# Substitutions in a minibinder against a bacterial thioredoxin family protein

The target is a bacterial thioredoxin family protein.

Target sequence: MAPKSGAAIQVMGTGCASCHTLLENTQEAVRSLGLNVDVEYVQDMATIAGYGVMSLPALVVHGKVVSTGKVLKPAQIEALLKDGKE

Starting binder sequence: SHKLKKIIKKIEKIIDELKKYFDVKKLYKLLDIIKKYAKNPKIVIRLAFLAIHMIEEEIEENPKKFSKKFIKKIKKLIKELKKELKKLKKKLN

Modelled complex:
Amino acid sequence: MAPKSGAAIQVMGTGCASCHTLLENTQEAVRSLGLNVDVEYVQDMATIAGYGVMSLPALVVHGKVVSTGKVLKPAQIEALLKDGKE
Amino acid sequence: SHKLKKIIKKIEKIIDELKKYFDVKKLYKLLDIIKKYAKNPKIVIRLAFLAIHMIEEEIEENPKKFSKKFIKKIKKLIKELKKELKKLKKKLN
Repeated sequence: MAPKSGAAIQVMGTGCASCHTLLENTQEAVRSLGLNVDVEYVQDMATIAGYGVMSLPALVVHGKVVSTGKVLKPAQIEALLKDGKE
Repeated sequence: SHKLKKIIKKIEKIIDELKKYFDVKKLYKLLDIIKKYAKNPKIVIRLAFLAIHMIEEEIEENPKKFSKKFIKKIKKLIKELKKELKKLKKKLN
């Protein structure tokens, strides 16, 4: 297990369908906003628990958990990314 | 703590019953991680909630794999375990 310093945008999940949908929607939101960042997909449960996440999938922006247990649509993610600056 | 260890044993027993119905390898791997972090109760509580979430997700996505009686039993046990975990989490504040 090799926990990293958090990437700017992380999706956390077990590899289930809803987790992959959130990952795809997050990647779409990043593209729509013209951001030059990769979205990290985190499956390591120790790392996930270390962030304080207790339900999946989760979206983490700049180390802050902004959503858990939901599959957000790209427009919702875009709104969170615009608000989550700083 | 002794209470947290009892909660984890109850979760393990639920997982043992579930293996008749679906592949529980990911849940057993999560129990192994809990054992690895046994001295950190905050992490263990979070991992226990994640295990319960995974169990709930499987039941919700595949309800026809299970009898209604079994689902009712497991949901009652999960509700009790969540209450116990919340109490322990509150004490760590």

All structures and binding outcomes here are computed predictions, and none has been measured.

## 1. Y37I/R46V

The predicted consequence of Y37I/R46V is weakened binding. Binder Y37, in helix 2, packs against target A46, which isoleucine only grazes. In binder helix 3, V46 keeps the arginine's packing on target A49, G52 and M54 but cannot donate its hydrogen bond to the A49 backbone. Binder L50 gains a contact with target V53, which apparently does not compensate.

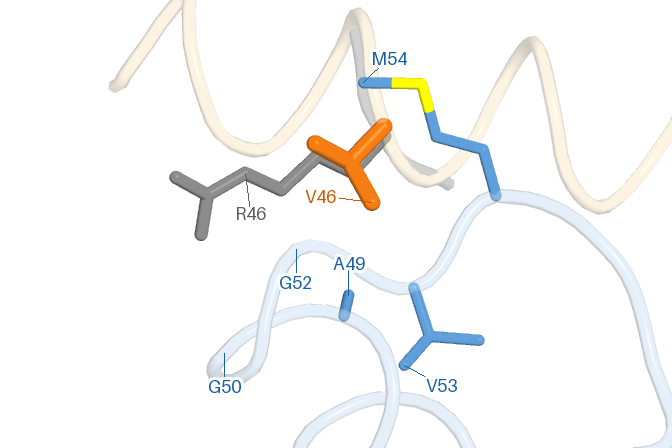
R46V beside target A49, G52 and M54, with the old side chain gray, the new one orange and target residues blue. In every panel, a dashed line is a polar contact in that particular model; a bond that most other predictions lack is treated as absent in the text.

## 2. R46L/F49L

The R46L/F49L mutant is predicted to bind far worse than the best design so far, which is still the starting design. No reliable complex is modelled, so the new contacts are unknown. Binder R46 and F49 both cover target M54, and leucines may provide too little surface for its long, flexible side chain.

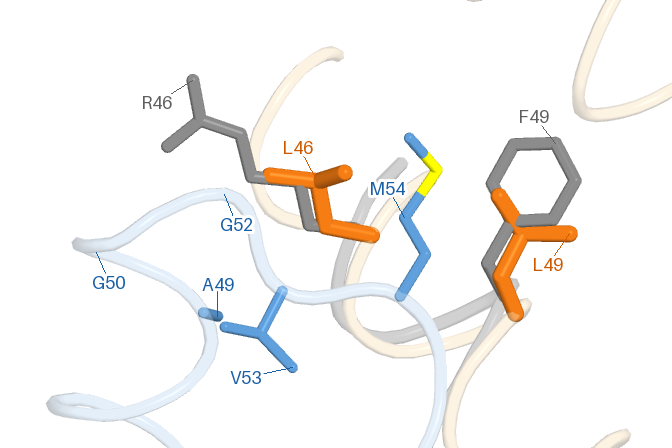
R46L and F49L near target A49, G52 and M54.

## 3. L47I/L50F

Incorporating L47I/L50F is expected to reduce affinity sharply, and the binder's placement becomes uncertain. In the starting design, binder L47 rests on target M45 and A49, while binder L50 meets target I48, A49, M54 and L56. Both replacements are hydrophobic, which suggests that shape matters here: isoleucine branches closer to the backbone, and phenylalanine is larger and flat.

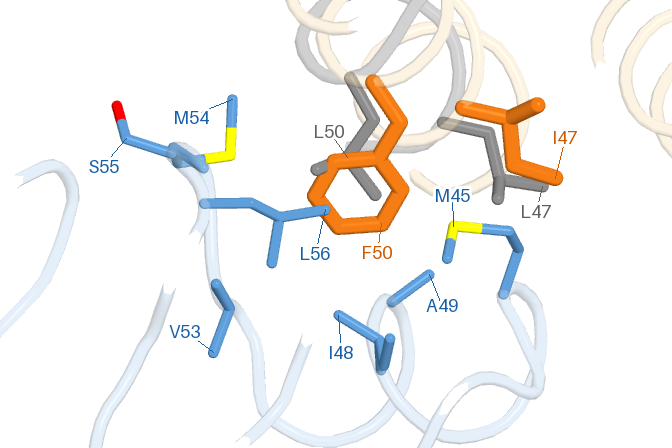
L47I and L50F among target M45, I48, A49, M54 and L56.

## 4. E57P/K89V

With E57P/K89V, the complex is predicted to form less readily. Binder E57 packs against target C16, and K89, in binder helix 4, lies against target M54. Neither replacement keeps a lasting contact. Valine lacks the reach of lysine, and proline may also distort helix 3 because it has no backbone NH to donate.

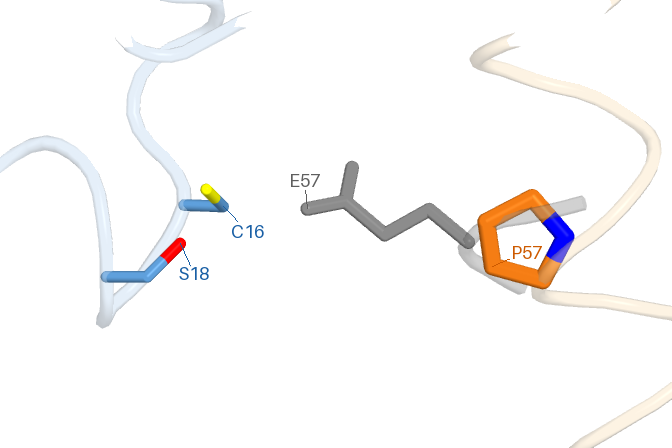
E57P near target C16 and S18.

## 5. Y37E/R46Y

The modelled consequence of Y37E/R46Y is preserved binding, and the starting design remains the best design so far. Binder E37 only brushes target A46. Binder Y46 packs on target A49, G52 and M54 without the arginine's hydrogen bond, and binder L50 again reaches target V53. These contacts resemble those of mutant 1 and do not explain the different outcome, although the broad tyrosine ring may cover the surface better than valine.

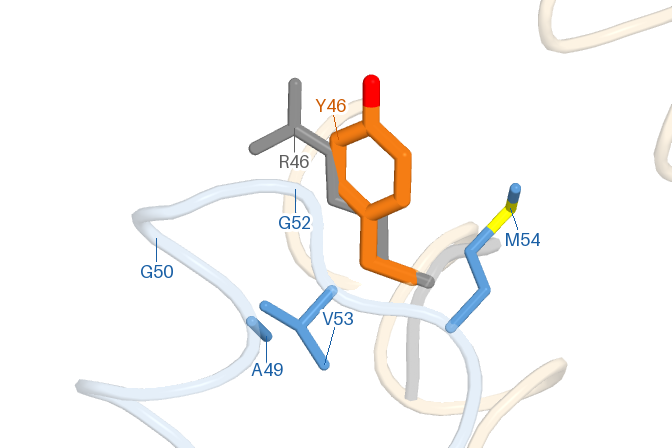
R46Y beside target A49, G52 and M54.

## 6. Y37Q/L50A

Y37Q/L50A looks like a much worse binder than the best design so far in the prediction, which yields no trustworthy arrangement. Binder position 37 accepts glutamate in mutant 5, so suspicion falls mainly on L50A. A methyl group probably cannot fill the space that leucine occupies among target I48, A49, M54 and L56.

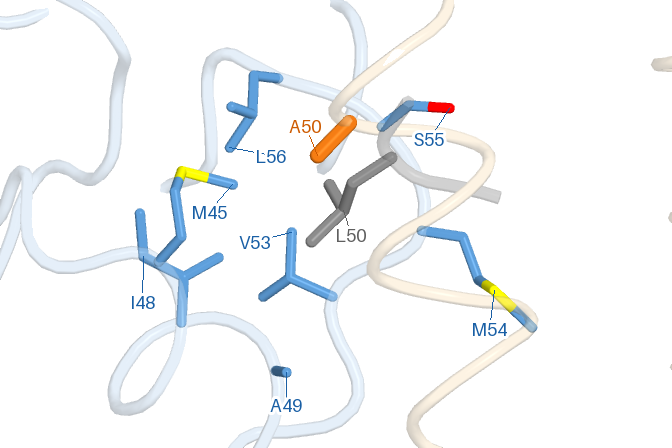
L50A among target I48, A49, M54 and L56.

## 7. L30I/L47K

Incorporating L30I/L47K is predicted to lower affinity greatly, leaving the docking unresolved. Binder L30, from helix 2, and L47, from helix 3, normally share target M45, with L47 also touching target A49. Lysine would bring a charge to this nonpolar patch, a plausible cost, though the altered shape at position 30 may contribute.

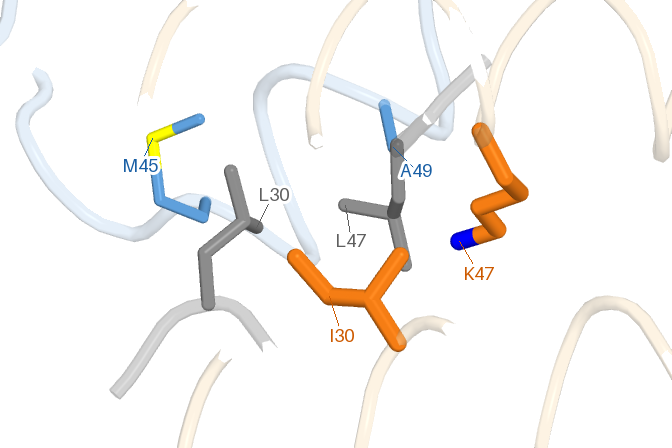
L30I and L47K beside target M45 and A49.

## 8. R46F/H53D

With R46F/H53D, the modelled complex forms far less readily and has no dependable geometry. Binder H53 packs on target S55 and L56 and hydrogen-bonds to the L56 backbone. Aspartate cannot normally donate a hydrogen bond, and its charge would be costly to bury. Since the similar tyrosine is tolerated at position 46 in mutant 5, H53D is the likelier cause.

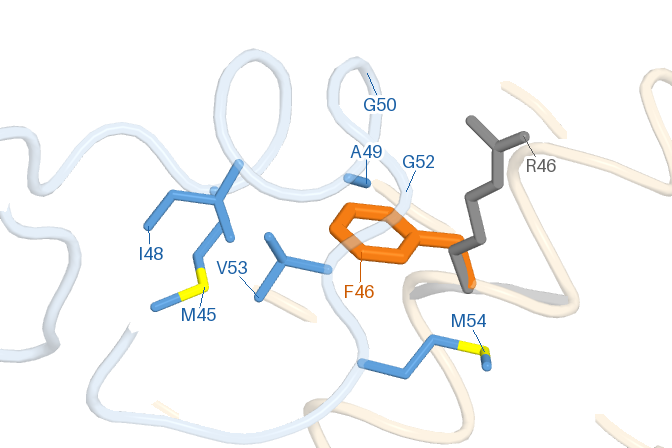
R46F near target A49, G52 and M54, with the mutant laid onto the earlier design's pose.

## 9. F49L/E57W

The computed consequence of F49L/E57W is greatly weakened binding, with no credible complex. The mutant removes the binder's aromatic ring from target M54 and replaces the glutamate beside target C16 with a bulky indole that may crowd that loop. F49L also occurs in mutant 2, which fares similarly, but neither mutant isolates it.

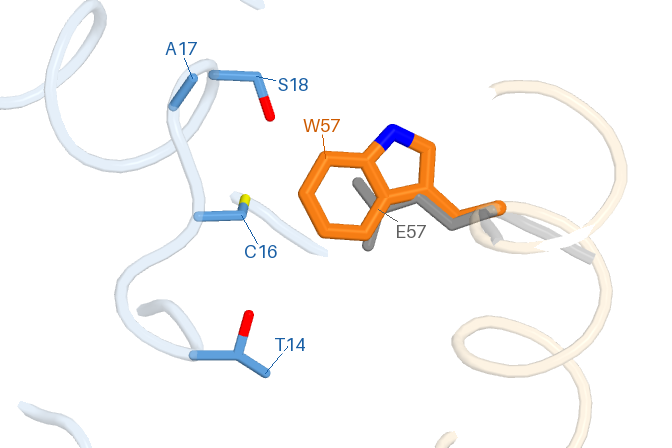
E57W near target T14, C16, A17 and S18, with the mutant laid onto the earlier design's pose.

## 10. L50N/H53Q

The L50N/H53Q mutant looks, by prediction, like a far worse binder than the best design so far. Its position on the target is undefined. Asparagine would place a polar amide where binder L50 meets hydrophobic target I48, M54 and L56. Glutamine can form hydrogen bonds, but may not reproduce the one from binder H53 to the target L56 backbone.

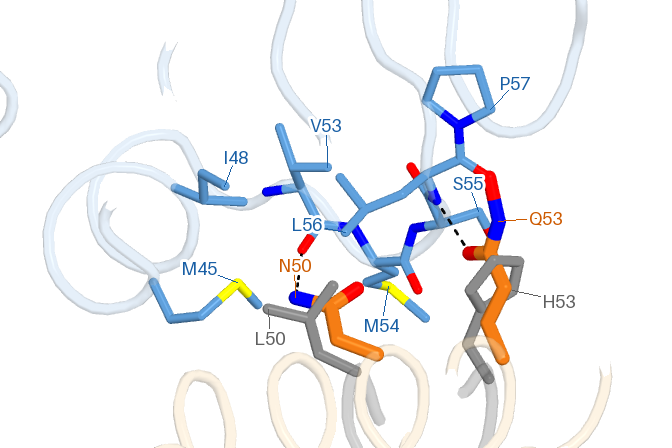
L50N and H53Q near target I48, M54, S55 and L56.

## 11. Y37V/L50H

Incorporating Y37V/L50H is expected to cut affinity steeply, and the model settles on no clear binding mode. Valine shortens the binder side chain facing target A46. The larger problem is probably histidine at binder position 50, whose flat, polar ring is a poor match for the nonpolar target surface that leucine covers.

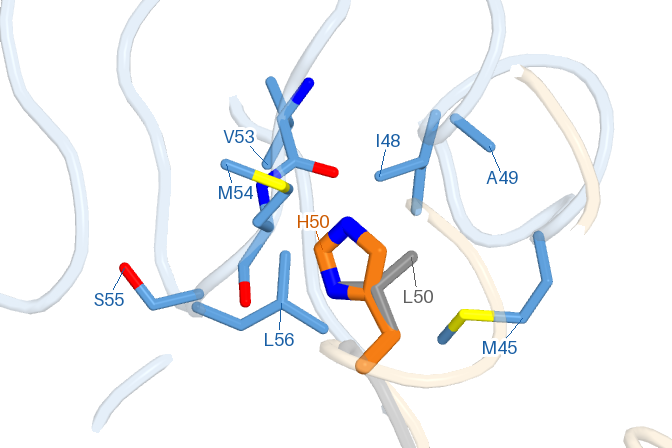
L50H among target I48, A49, M54 and L56, with the mutant laid onto the earlier design's pose.

## 12. L30F/R46K

With L30F/R46K, the complex is predicted to form much less readily, and its structure is uncertain. Phenylalanine may be too large where binder L30 meets target M45. Lysine keeps the charge of binder R46 but lacks the flat guanidinium group that could help it lie across target A49, G52 and M54. The two effects cannot be separated.

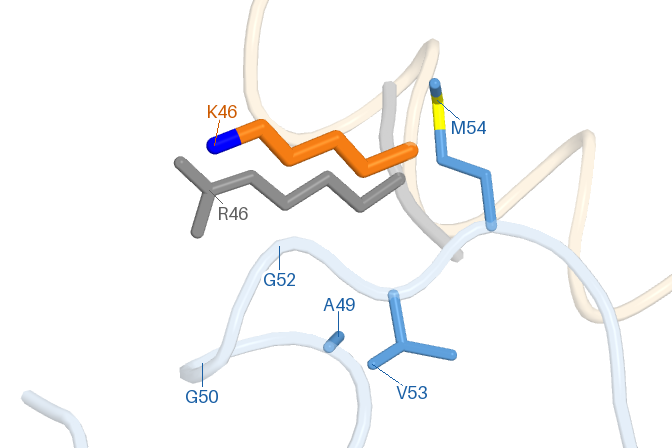
R46K beside target A49, G52 and M54.

## 13. L47Y/L50W

The predicted consequence of L47Y/L50W is a large loss of binding, with no convincing placement of the binder. The two binder leucines sit one helical turn apart and both touch target A49. Two large aromatic side chains probably overfill this region and hold helix 3 away from the target.

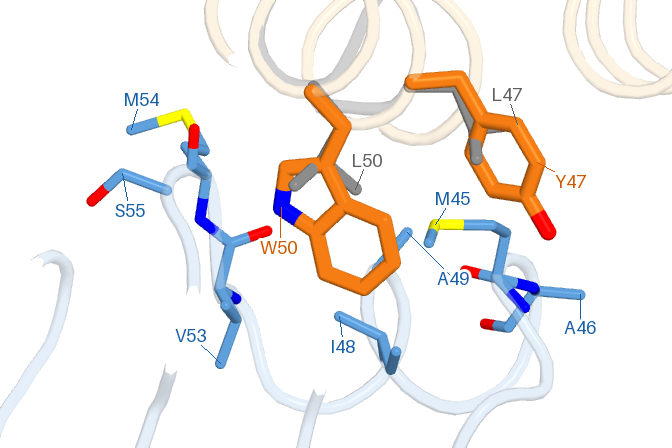
L47Y and L50W near target M45, I48, A49 and M54, with the mutant laid onto the earlier design's pose.

## 14. L50I/K89E

The L50I/K89E mutant is modelled as a worse binder than the best design so far. Binder I50 keeps target M54 and L56 but exchanges I48 and A49 for M45, which binder I33 now also touches. Binder E89 still packs on target M54 despite the reversed charge. The shifted packing suggests that even an isomer of leucine fits less well, although K89E may share the cost.

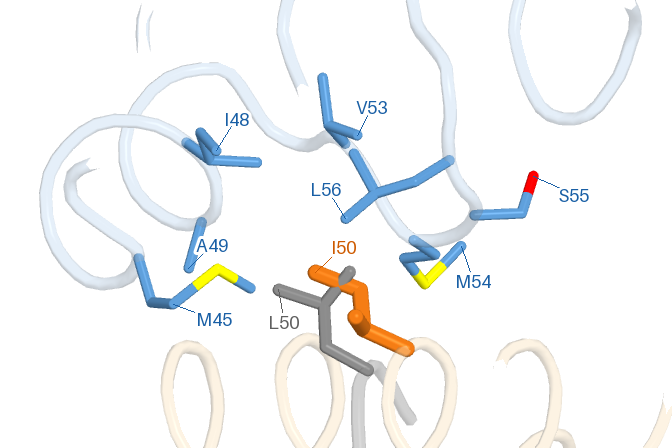
L50I among target M45, I48, A49, M54 and L56.

## 15. R46L/L47A

Incorporating R46L/L47A is predicted to reduce affinity severely, and no reliable interface emerges. Both binder positions normally touch target A49. Leucine cannot make the arginine's backbone hydrogen bond, but mutant 5 manages without it, so the loss of binder L47 packing on target M45 and A49 may matter more.

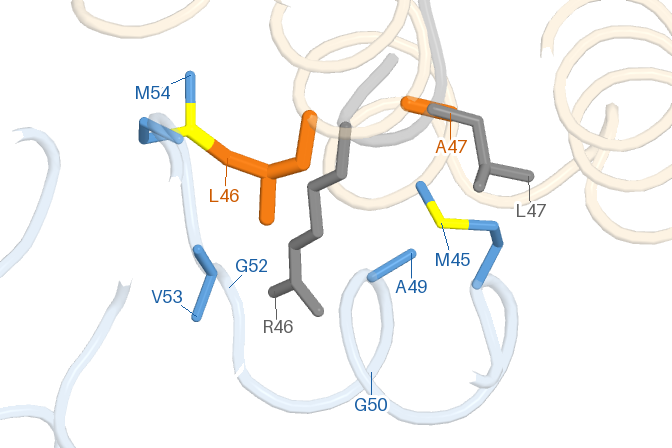
R46L and L47A near target M45, A49, G52 and M54.

## 16. I43M/E57N

With I43M/E57N, the complex is predicted to form more readily, and this mutant becomes the best design so far. Binder M43, early in helix 3, packs on target A49 as isoleucine does. Binder N57 gives up the glutamate's contact with target C16 and makes no persistent new one. The contacts do not explain the gain. A more adaptable methionine or the removal of a charge could be responsible, and both substitutions are carried forward.

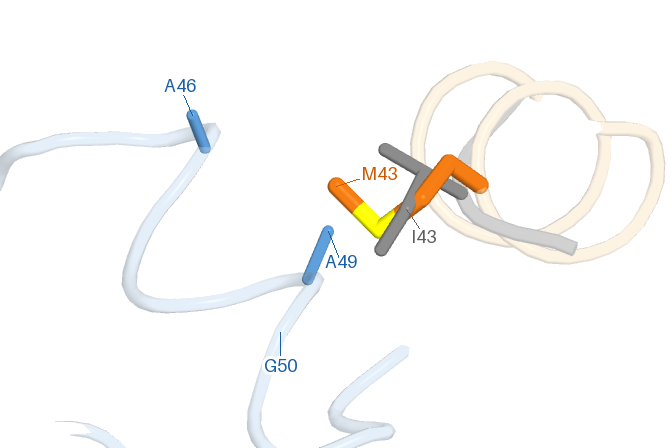
I43M beside target A46, A49 and G50.

## 17. H53S/I78R

The computed consequence of adding H53S/I78R to mutant 16 is strengthened binding, and both substitutions are kept. Binder S53 retains the histidine's contact with target S55 and a hydrogen bond to the L56 backbone, but no longer packs on L56. In helix 4, binder I78 has no steady target contact, and R78 only skims target S55.

Elsewhere, binder N57 now hydrogen-bonds to the target L56 backbone, binder E61 to the target A17 backbone, and binder L85 packs on target M54. The small serine may let helix 3 settle closer, although its effect is not isolated from that of I78R.

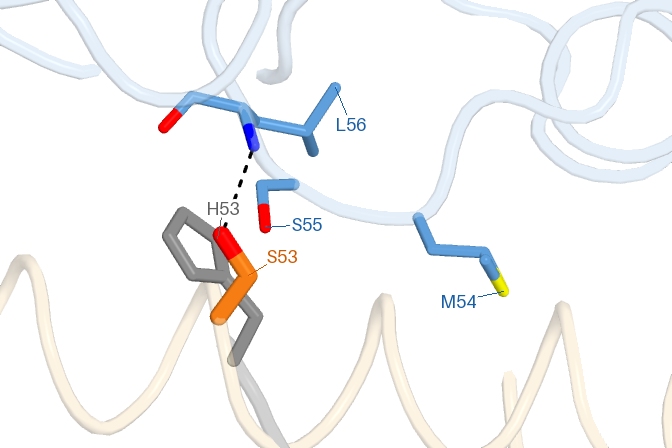
H53S beside target M54, S55 and L56.

## Final design

The best design overall is I43M/H53S/E57N/I78R. It is predicted to bind far better than the starting design, with a confidently modelled interface.

Final binder sequence: SHKLKKIIKKIEKIIDELKKYFDVKKLYKLLDIIKKYAKNPKMVIRLAFLAISMIENEIEENPKKFSKKFIKKIKKLRKELKKELKKLKKKLN

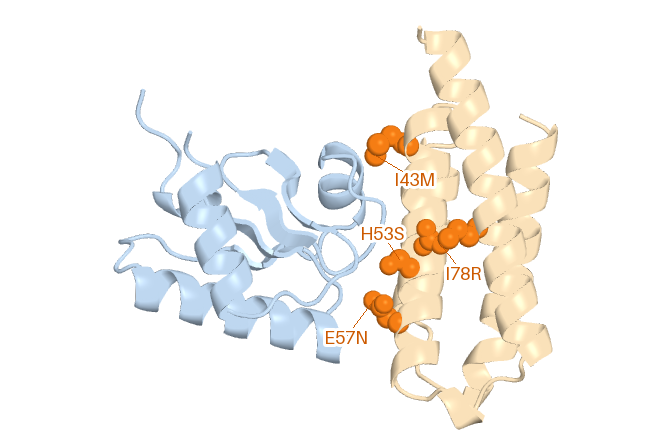
The final complex, with the target pale blue, the binder pale orange and side chains that differ from the start as orange spheres.

## What the predictions favor for this target

The predictions favor a nonpolar core built on binder helix 3. L50 is central, contacting target M45, I48, A49, V53, M54 and L56 in the final design. Binder L30 and L47 cover target M45, F49 and L85 cover target M54, and M43 rests on target A49. Binder position 46 suits a long or broad side chain across target A49, G52 and M54, with arginine retained and tyrosine tolerated in one pairing. Binder Y37, on target A46, appears less essential.

Around this core, the favored groups are polar ones that reach the target backbone. Small, neutral binder S53 and N57 bond to target L56, while binder K26, R46 and E61 bond to target T14, A49 and A17, respectively.

The predictions disfavor smaller, polar, aromatic or beta-branched replacements for binder L47 and L50. Mutants with isoleucine or phenylalanine at 30, valine, leucine, phenylalanine or lysine at 46, leucine at 49, aspartate or glutamine at 53, proline or tryptophan at 57, or valine or glutamate at 89 also fare worse. Every substitution is tested with a partner, so these preferences for individual positions remain inferences.